Client: What surface of the ribosome maturation factor RimM does this minibinder cover?

Consultant: Its two helices lie across a largely hydrophobic patch of strands and loops, and its tail runs beside a target strand. Every structure and outcome here is computed rather than measured.

Client: The target sequence is: MFVTVGIISGTFGVRGELRVAPTSDHPDRLRTLPNLQVFVYKDGIRDPYRVLQAREQRSFWYLRLEGINTREQAQALIGGELQISKQNVLPLPAGEYYIFQIIGLQVETEAGVVLGEIVDVLQPGANDVYVVRNSQGHELLIPAIKQVVLNIDLAAKRMLIRPLPGLLDIEDESHAN

The starting binder is: NSLIDQLSPEGRFLLRPYQTVQLVREALRLAREGDGEDARIASRILAIFRGEDNPRRGIARVQ

Structure prediction before any mutation:
Amino acid sequence: MFVTVGIISGTFGVRGELRVAPTSDHPDRLRTLPNLQVFVYKDGIRDPYRVLQAREQRSFWYLRLEGINTREQAQALIGGELQISKQNVLPLPAGEYYIFQIIGLQVETEAGVVLGEIVDVLQPGANDVYVVRNSQGHELLIPAIKQVVLNIDLAAKRMLIRPLPGLLDIEDESHAN
Amino acid sequence: NSLIDQLSPEGRFLLRPYQTVQLVREALRLAREGDGEDARIASRILAIFRGEDNPRRGIARVQ
């Protein structure tokens, strides 16, 4: 349960500073890294490190990690993915979510009908669209608007929705006409 | 009555969400069922919708 926030692309200096190409989309990620436990994932192995210092220069991050004190130690980490635990992602304002928090939610209607699991989030512009796949492999498209999405319970991995006429294709509705 | 005349103010608000759902539905259909060029174009559209060309991707909103 880890999120990659950068790729270790090189070293700087002789005291073990790492150059990291960021992959994070959160504007304040760099400022949260000092004193945080991070992980370097390389060659199938994930090792924990505490960040001592973090700075940015020319679109790269430069990190000092506890225990990485020489250029040679830092060079051994080149090519590794810099990761954080999902529990350490930055909080978002109400109504905003990381896409990884939305993927995997079970979608249910107010009437208790289970529609499936969110497998994709698409962002065409005006509103997001969730792709929900049921146990039979059928997909439904749900607009991410407050009139439809009533509740998101991340701890329970559940999304409660209100189906609206003409927006959802639910198979047992065909004889209602 | 037309569909628009039957809609509440909330219903007229929903016309944009319906249009986005139909756009996504058609892009998915073409990517899966379309012939060569149509499938390629639809796949590029879907990559854009996933934010694959946007370094700020990864945040979803309920609007």

Round one makes F13L and R56K in the binder. What happens?

Consultant: Phe13, in the first helix, rests on target Gln147, and loop residue Arg56 grazes target Asp25. Predicted affinity holds level, so the starting design remains the current lead. Leu13 has no lasting contact, and Lys56 only brushes the target.

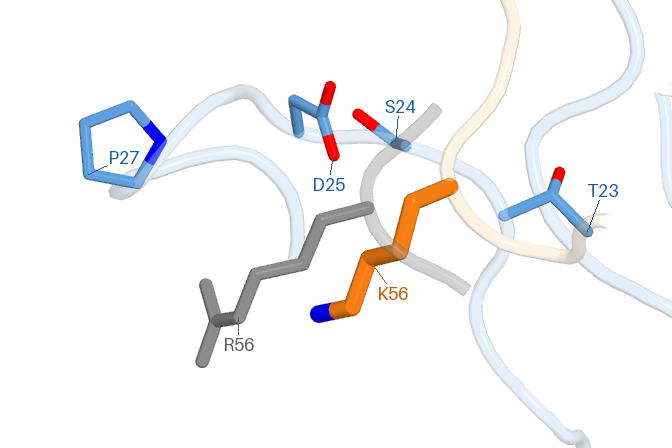
R56K near target Thr23, Ser24 and Asp25, with the old side chain gray, the new one orange and target residues blue. Throughout, dashed lines are the polar contacts of just the one model drawn; the description keeps to bonds found in a majority of the models.

Client: What about L14F with R56H?

Consultant: Leu14 touches target Gln147 and Leu164, while Arg56 skims Asp25. The calculation has no preference, and neither mutation is kept. Phe14 meets the same partners and His56 settles against target Asp25, apparently adding little.

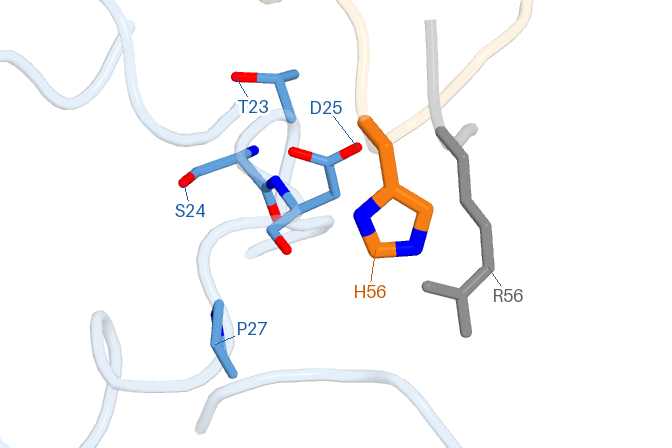
R56H beside target Thr23, Ser24 and Asp25.

Client: And V24W with A60H?

Consultant: Val24, in the first helix, sits among target Leu122, Pro124, Val129 and Leu141. Ala60, in the tail's strand, pairs backbones with target Tyr97. Predicted affinity falls sharply. No reliable bound arrangement emerges; tryptophan may overfill the valine's space, but either mutation could be responsible.

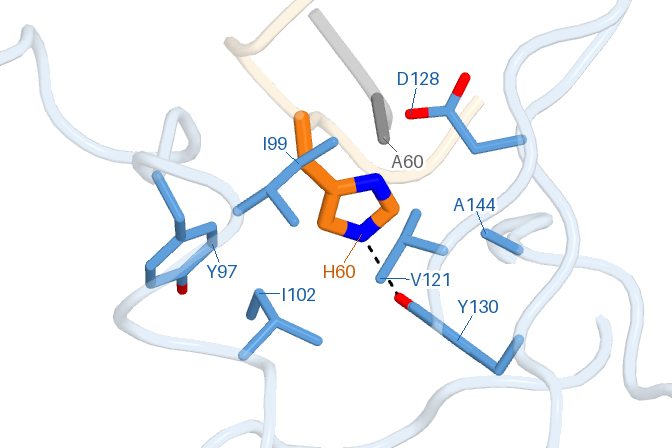
A60H among target Tyr97, Ile99, Ile102 and Asp128.

Client: How do R32G and P55G fare?

Consultant: Arg32 forms a salt bridge with target Glu139, though near the like-charged Arg133, and loop residue Pro55 grazes target Ser24. The pair is disfavored by the calculation. Gly32 loses the bridge, Gly55 makes only glancing contact, and the binder shifts, parting its Pro17 from target Ile145. Glycine's flexibility may compound the lost attraction.

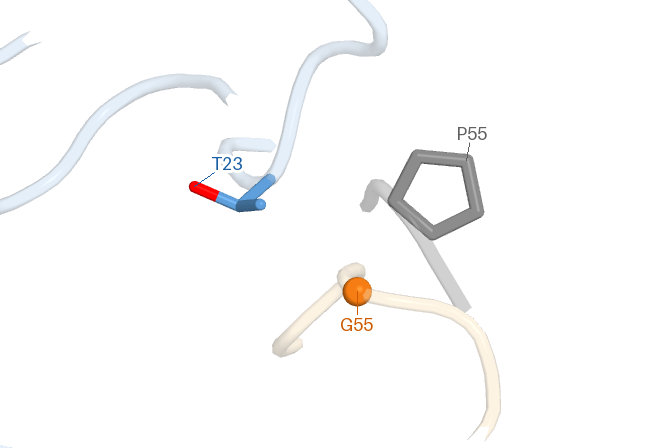
P55G near target Thr23, with the old binder laid onto the new pose.

Client: What do R61L and Q63R do?

Consultant: In the tail, Arg61 makes a salt bridge to target Glu96, and Gln63 pairs backbones with target Ala144. Predicted affinity is about the same, and the current lead stands. Leu61 still touches Glu96, both positions keep their backbone bonds, and Arg63 adds a hydrogen bond to target Ala126's backbone. The bridge seems dispensable, unless the gains offset it.

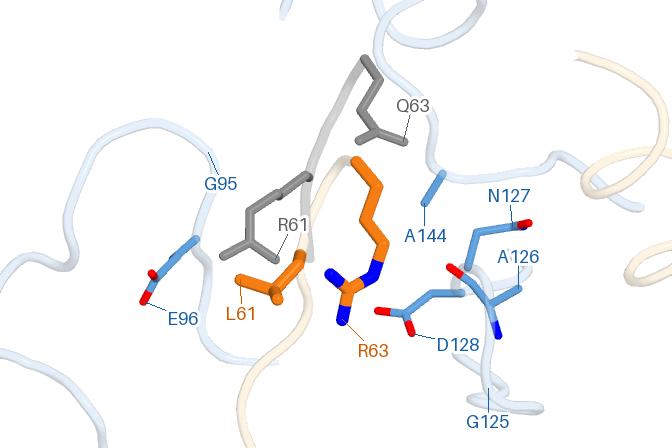
R61L and Q63R with target Glu96, Ala126, Asp128 and Ala144.

Client: Round six brings E10M and A60I. What follows?

Consultant: Helical Glu10 has no regular partner, and Ala60 holds target Tyr97 through its backbone. By the model, binding is about as likely, so neither is adopted. Met10 stays uninvolved. Ile60 reaches target Ile99 and Ile102, but its neighbors lose backbone bonds to target Gln123 and Asp128, perhaps canceling the benefit.

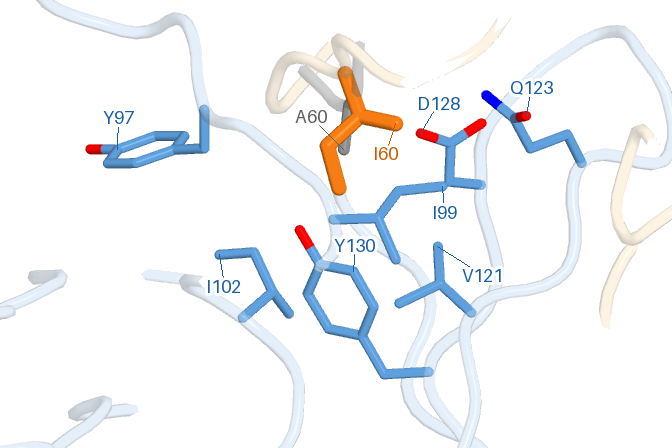
A60I among target Tyr97, Ile99 and Ile102.

Client: What about R57H and G58R?

Consultant: In the loop before the strand, Arg57 lacks a stable contact, and Gly58 pairs backbones with target Ile99. Predicted affinity rises, and this becomes the current lead. His57 lies against target Val3 and Tyr98 and bonds backbone to backbone with Thr23, while Arg58 touches the target only lightly. Better anchoring of the loop is a plausible reason, though the mutations' shares cannot be separated.

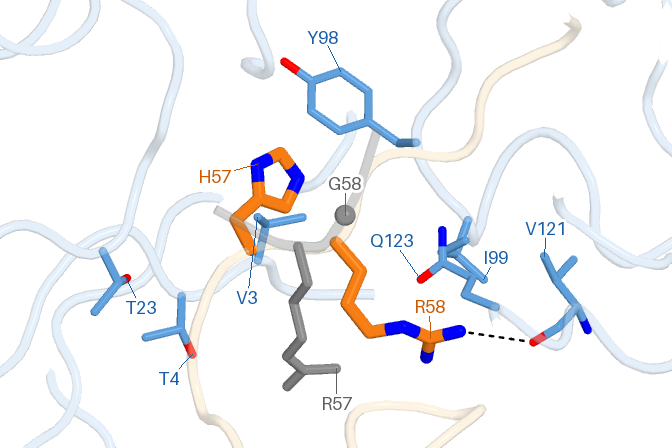
R57H and G58R with target Val3, Thr23, Tyr98 and Gln123.

Client: From there, what do F49A and Q63I do?

Consultant: Phe49, in the second helix, covers target Leu122, Gln123 and Pro124; Gln63 bonds to target Ala144. The variant is less likely to bind, by the model. Both backbone bonds survive and Ile63 meets target Asn127, but Ala49 packs against Leu122 alone, and binder Arg56 loses a salt bridge to target Asp25. Removing the ring's broad cover probably hurts.

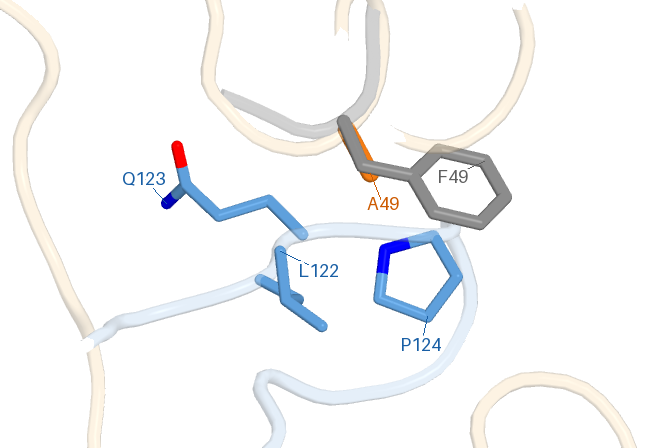
F49A beside target Leu122, Gln123 and Pro124.

Client: And P17V with V62I?

Consultant: Pro17, in the first helix, touches target Pro143 and Ile145. In the tail, Val62 meets target Ile145, Lys146 and Val149. The calculation favors the pair, and both join the current lead. Val17 adds target Asn127, while Ile62 extends to target Tyr130, Ala144 and Ile152 and pairs backbones with Gly95. An extra carbon may fill that pocket better, and replacing proline may steady the helix.

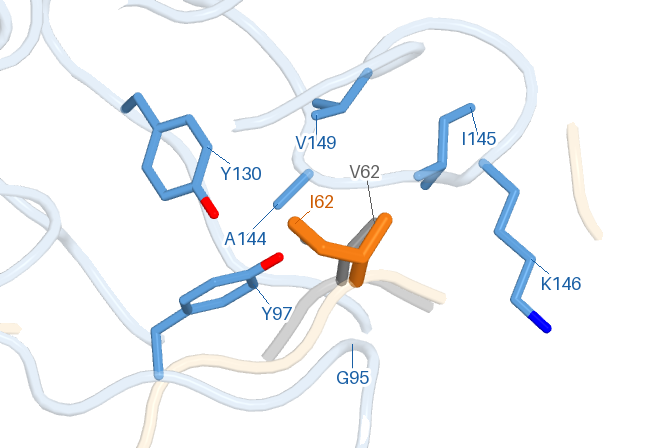
V62I among target Gly95, Tyr130, Ile145 and Val149.

Client: How about Y18L with I62W?

Consultant: Tyr18, in the first helix, leans on target Leu167 and hydrogen-bonds to the backbone of Pro165; Ile62 occupies the pocket just described. Predicted affinity falls. Leu18 keeps Leu167 but lacks a hydroxyl for the bond. Trp62 gains target Tyr97 yet loses Tyr130, Ala144 and the Gly95 bond, suggesting that it is too bulky to seat well.

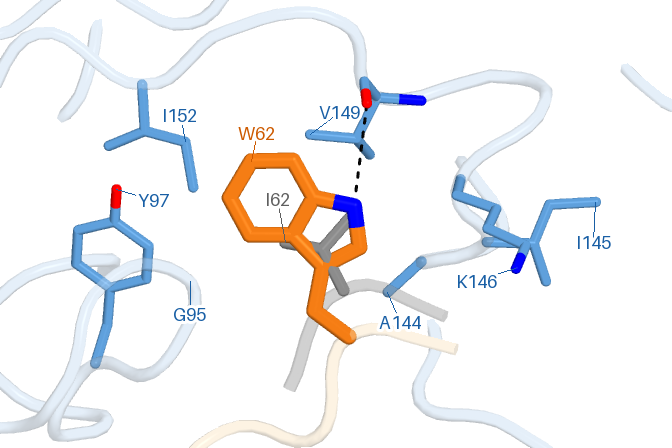
I62W among target Gly95, Tyr97, Val149 and Ile152.

Client: What comes of F13M and R50Q?

Consultant: Phe13 now rests on target Ile145. Arg50, in the second helix, touches target Leu122 and forms a salt bridge with Asp120. This round is disfavored by the calculation. Met13 merely grazes target Gln147, and Gln50 hydrogen-bonds to Asp120 without a complementary charge. Either loss could matter.

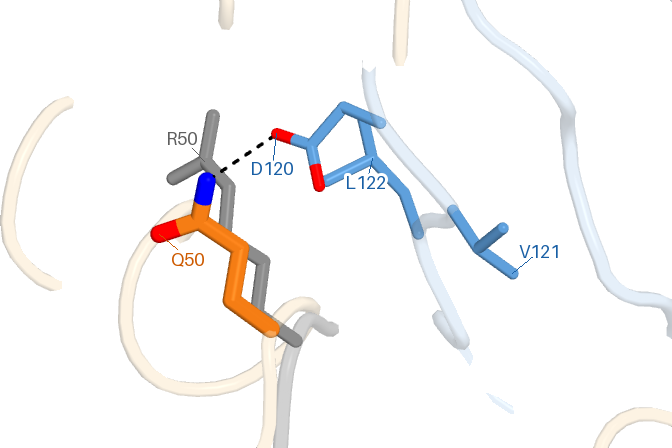
R50Q beside target Asp120, Val121 and Leu122.

Client: And R56P with H57P?

Consultant: Arg56 touches target Thr23 and bonds to Ser24's backbone; His57 touches target Val3 and pairs backbones with Thr23 and Asp25. By the model, binding becomes far less likely. Pro56 makes a backbone bond to Thr23, and Pro57 meets target Val3 and Tyr98, but the earlier pairing is gone. Proline has no amide hydrogen to donate and restricts the backbone, which probably suits this loop poorly.

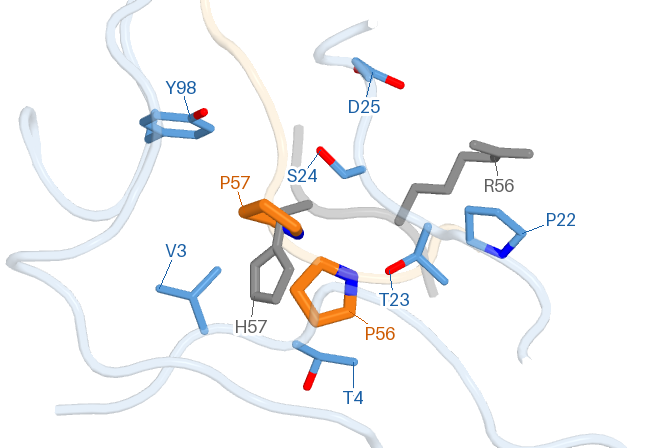
R56P and H57P with target Val3, Thr23, Asp25 and Tyr98.

Client: What about V17W and I62Y?

Consultant: Val17 meets target Asn127, Pro143 and Ile145, and Ile62 sits between target Tyr130, Ile145 and Val149. Predicted affinity falls steeply. Trp17 reaches target Val129, Leu141 and Leu167, while binder Tyr18 and Thr20 lose packing. Tyr62 keeps the bond to target Gly95 but loses much of the pocket. Both rings may be oversized.

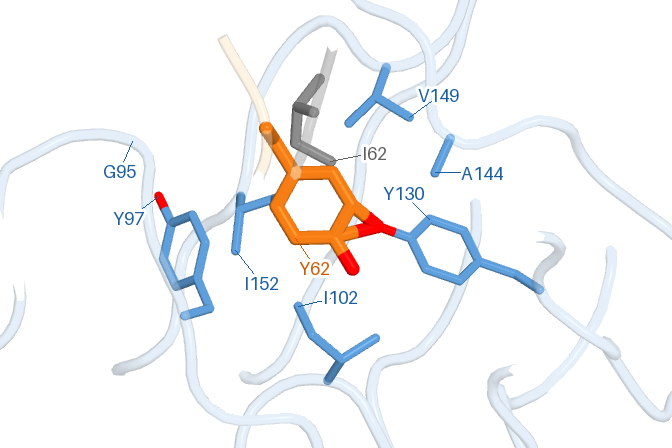
I62Y among target Gly95, Tyr97, Ala144 and Ile152.

Client: How do L28I and A60K fare?

Consultant: Leu28, in the first helix, touches target Leu141, and Ala60 pairs with target Tyr97. The calculation disfavors the change. Ile28 retains its partner. Lys60 reaches target Ile99, Gln123 and Asp128, but the flanking binder residues lose their backbone bonds to the latter two, so the longer side chain may unsettle the strand.

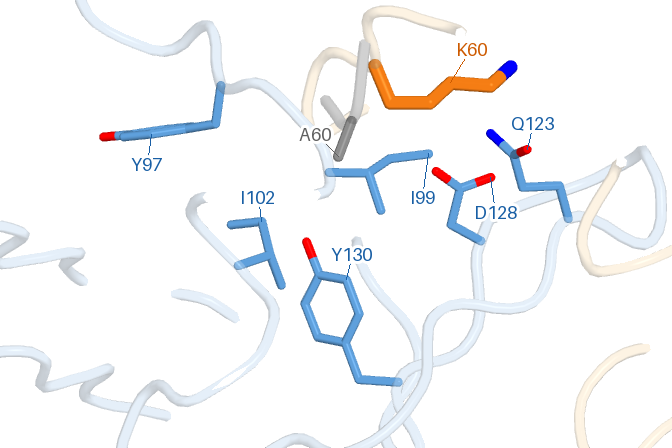
A60K among target Ile99, Gln123 and Asp128.

Client: And I59H with A60L?

Consultant: Ile59 touches target Asp25, Leu92 and Glu96, with a backbone bond to Gln123; Ala60 has its pairing with target Tyr97. Predicted affinity falls. His59 trades Glu96 for target Tyr98, and Leu60 reaches target Ile99, Ile102 and Val121. The strand's bonds to target Gln123 and Asp128 disappear again, apparently outweighing the added packing.

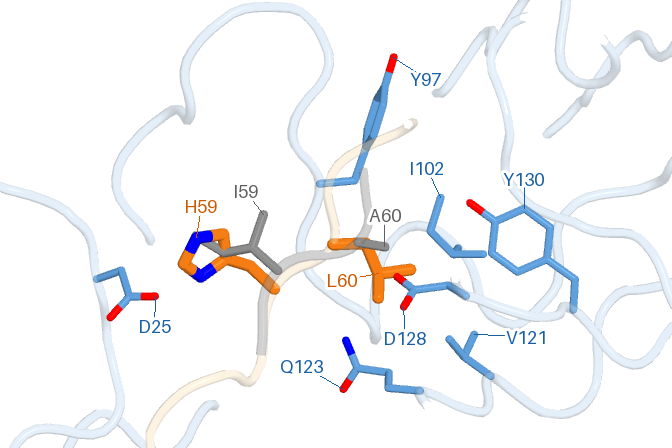
I59H and A60L with target Asp25, Tyr97, Ile102 and Gln123.

Client: What do H57S and Q63D do?

Consultant: His57 touches target Val3 and pairs with Thr23 and Asp25; Gln63 bonds to target Ala126 and Ala144. Predicted affinity is essentially unchanged, so the current lead stays. Ser57 loses Val3 but preserves the pairing and adds a bond to Thr23, while Asp63 keeps Ala144. The backbone seems to matter more than the side chain at both positions.

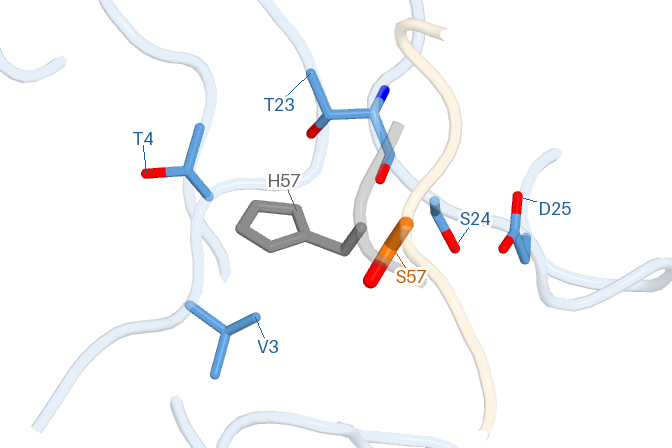
H57S beside target Val3, Thr23, Ser24 and Asp25.

Client: Which design comes out best overall?

Consultant: The one carrying P17V, R57H, G58R and V62I, which the calculation strongly favors over the start, with a confidently modeled interface.

Its sequence is: NSLIDQLSPEGRFLLRVYQTVQLVREALRLAREGDGEDARIASRILAIFRGEDNPRHRIARIQ

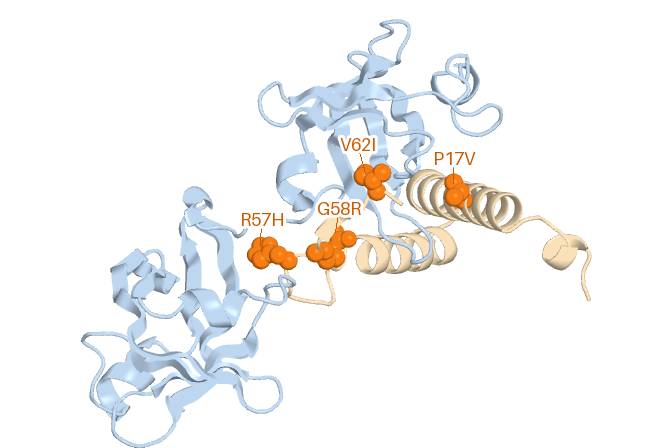
The final complex, with the target pale blue, the binder pale orange and side chains that differ from the start as orange spheres.

Client: So what does this target want from a binder?

Consultant: Mutations came in pairs, so lessons about single positions are inferences. The predictions favor modest hydrophobic side chains at binder positions 17, 21, 24 and 28, over target Val129, Leu141 and Pro143. They favor keeping binder Phe49 across target Leu122 to Pro124, binder Tyr18 with its hydrogen bond, and arginines at 32 and 50 facing target Glu139 and Asp120.

Along the binder's loop and tail, they favor intact backbone hydrogen bonds, with histidine or serine at 57 and isoleucine in the pocket at 62. Alanine suffices at 60, where isoleucine is tolerated but no larger residue shows a gain; 61 and 63 accept some variety. The modeled results argue against large aromatics at 17, 24 and 62, prolines at 56 and 57 together, and paired glycines at 32 and 55.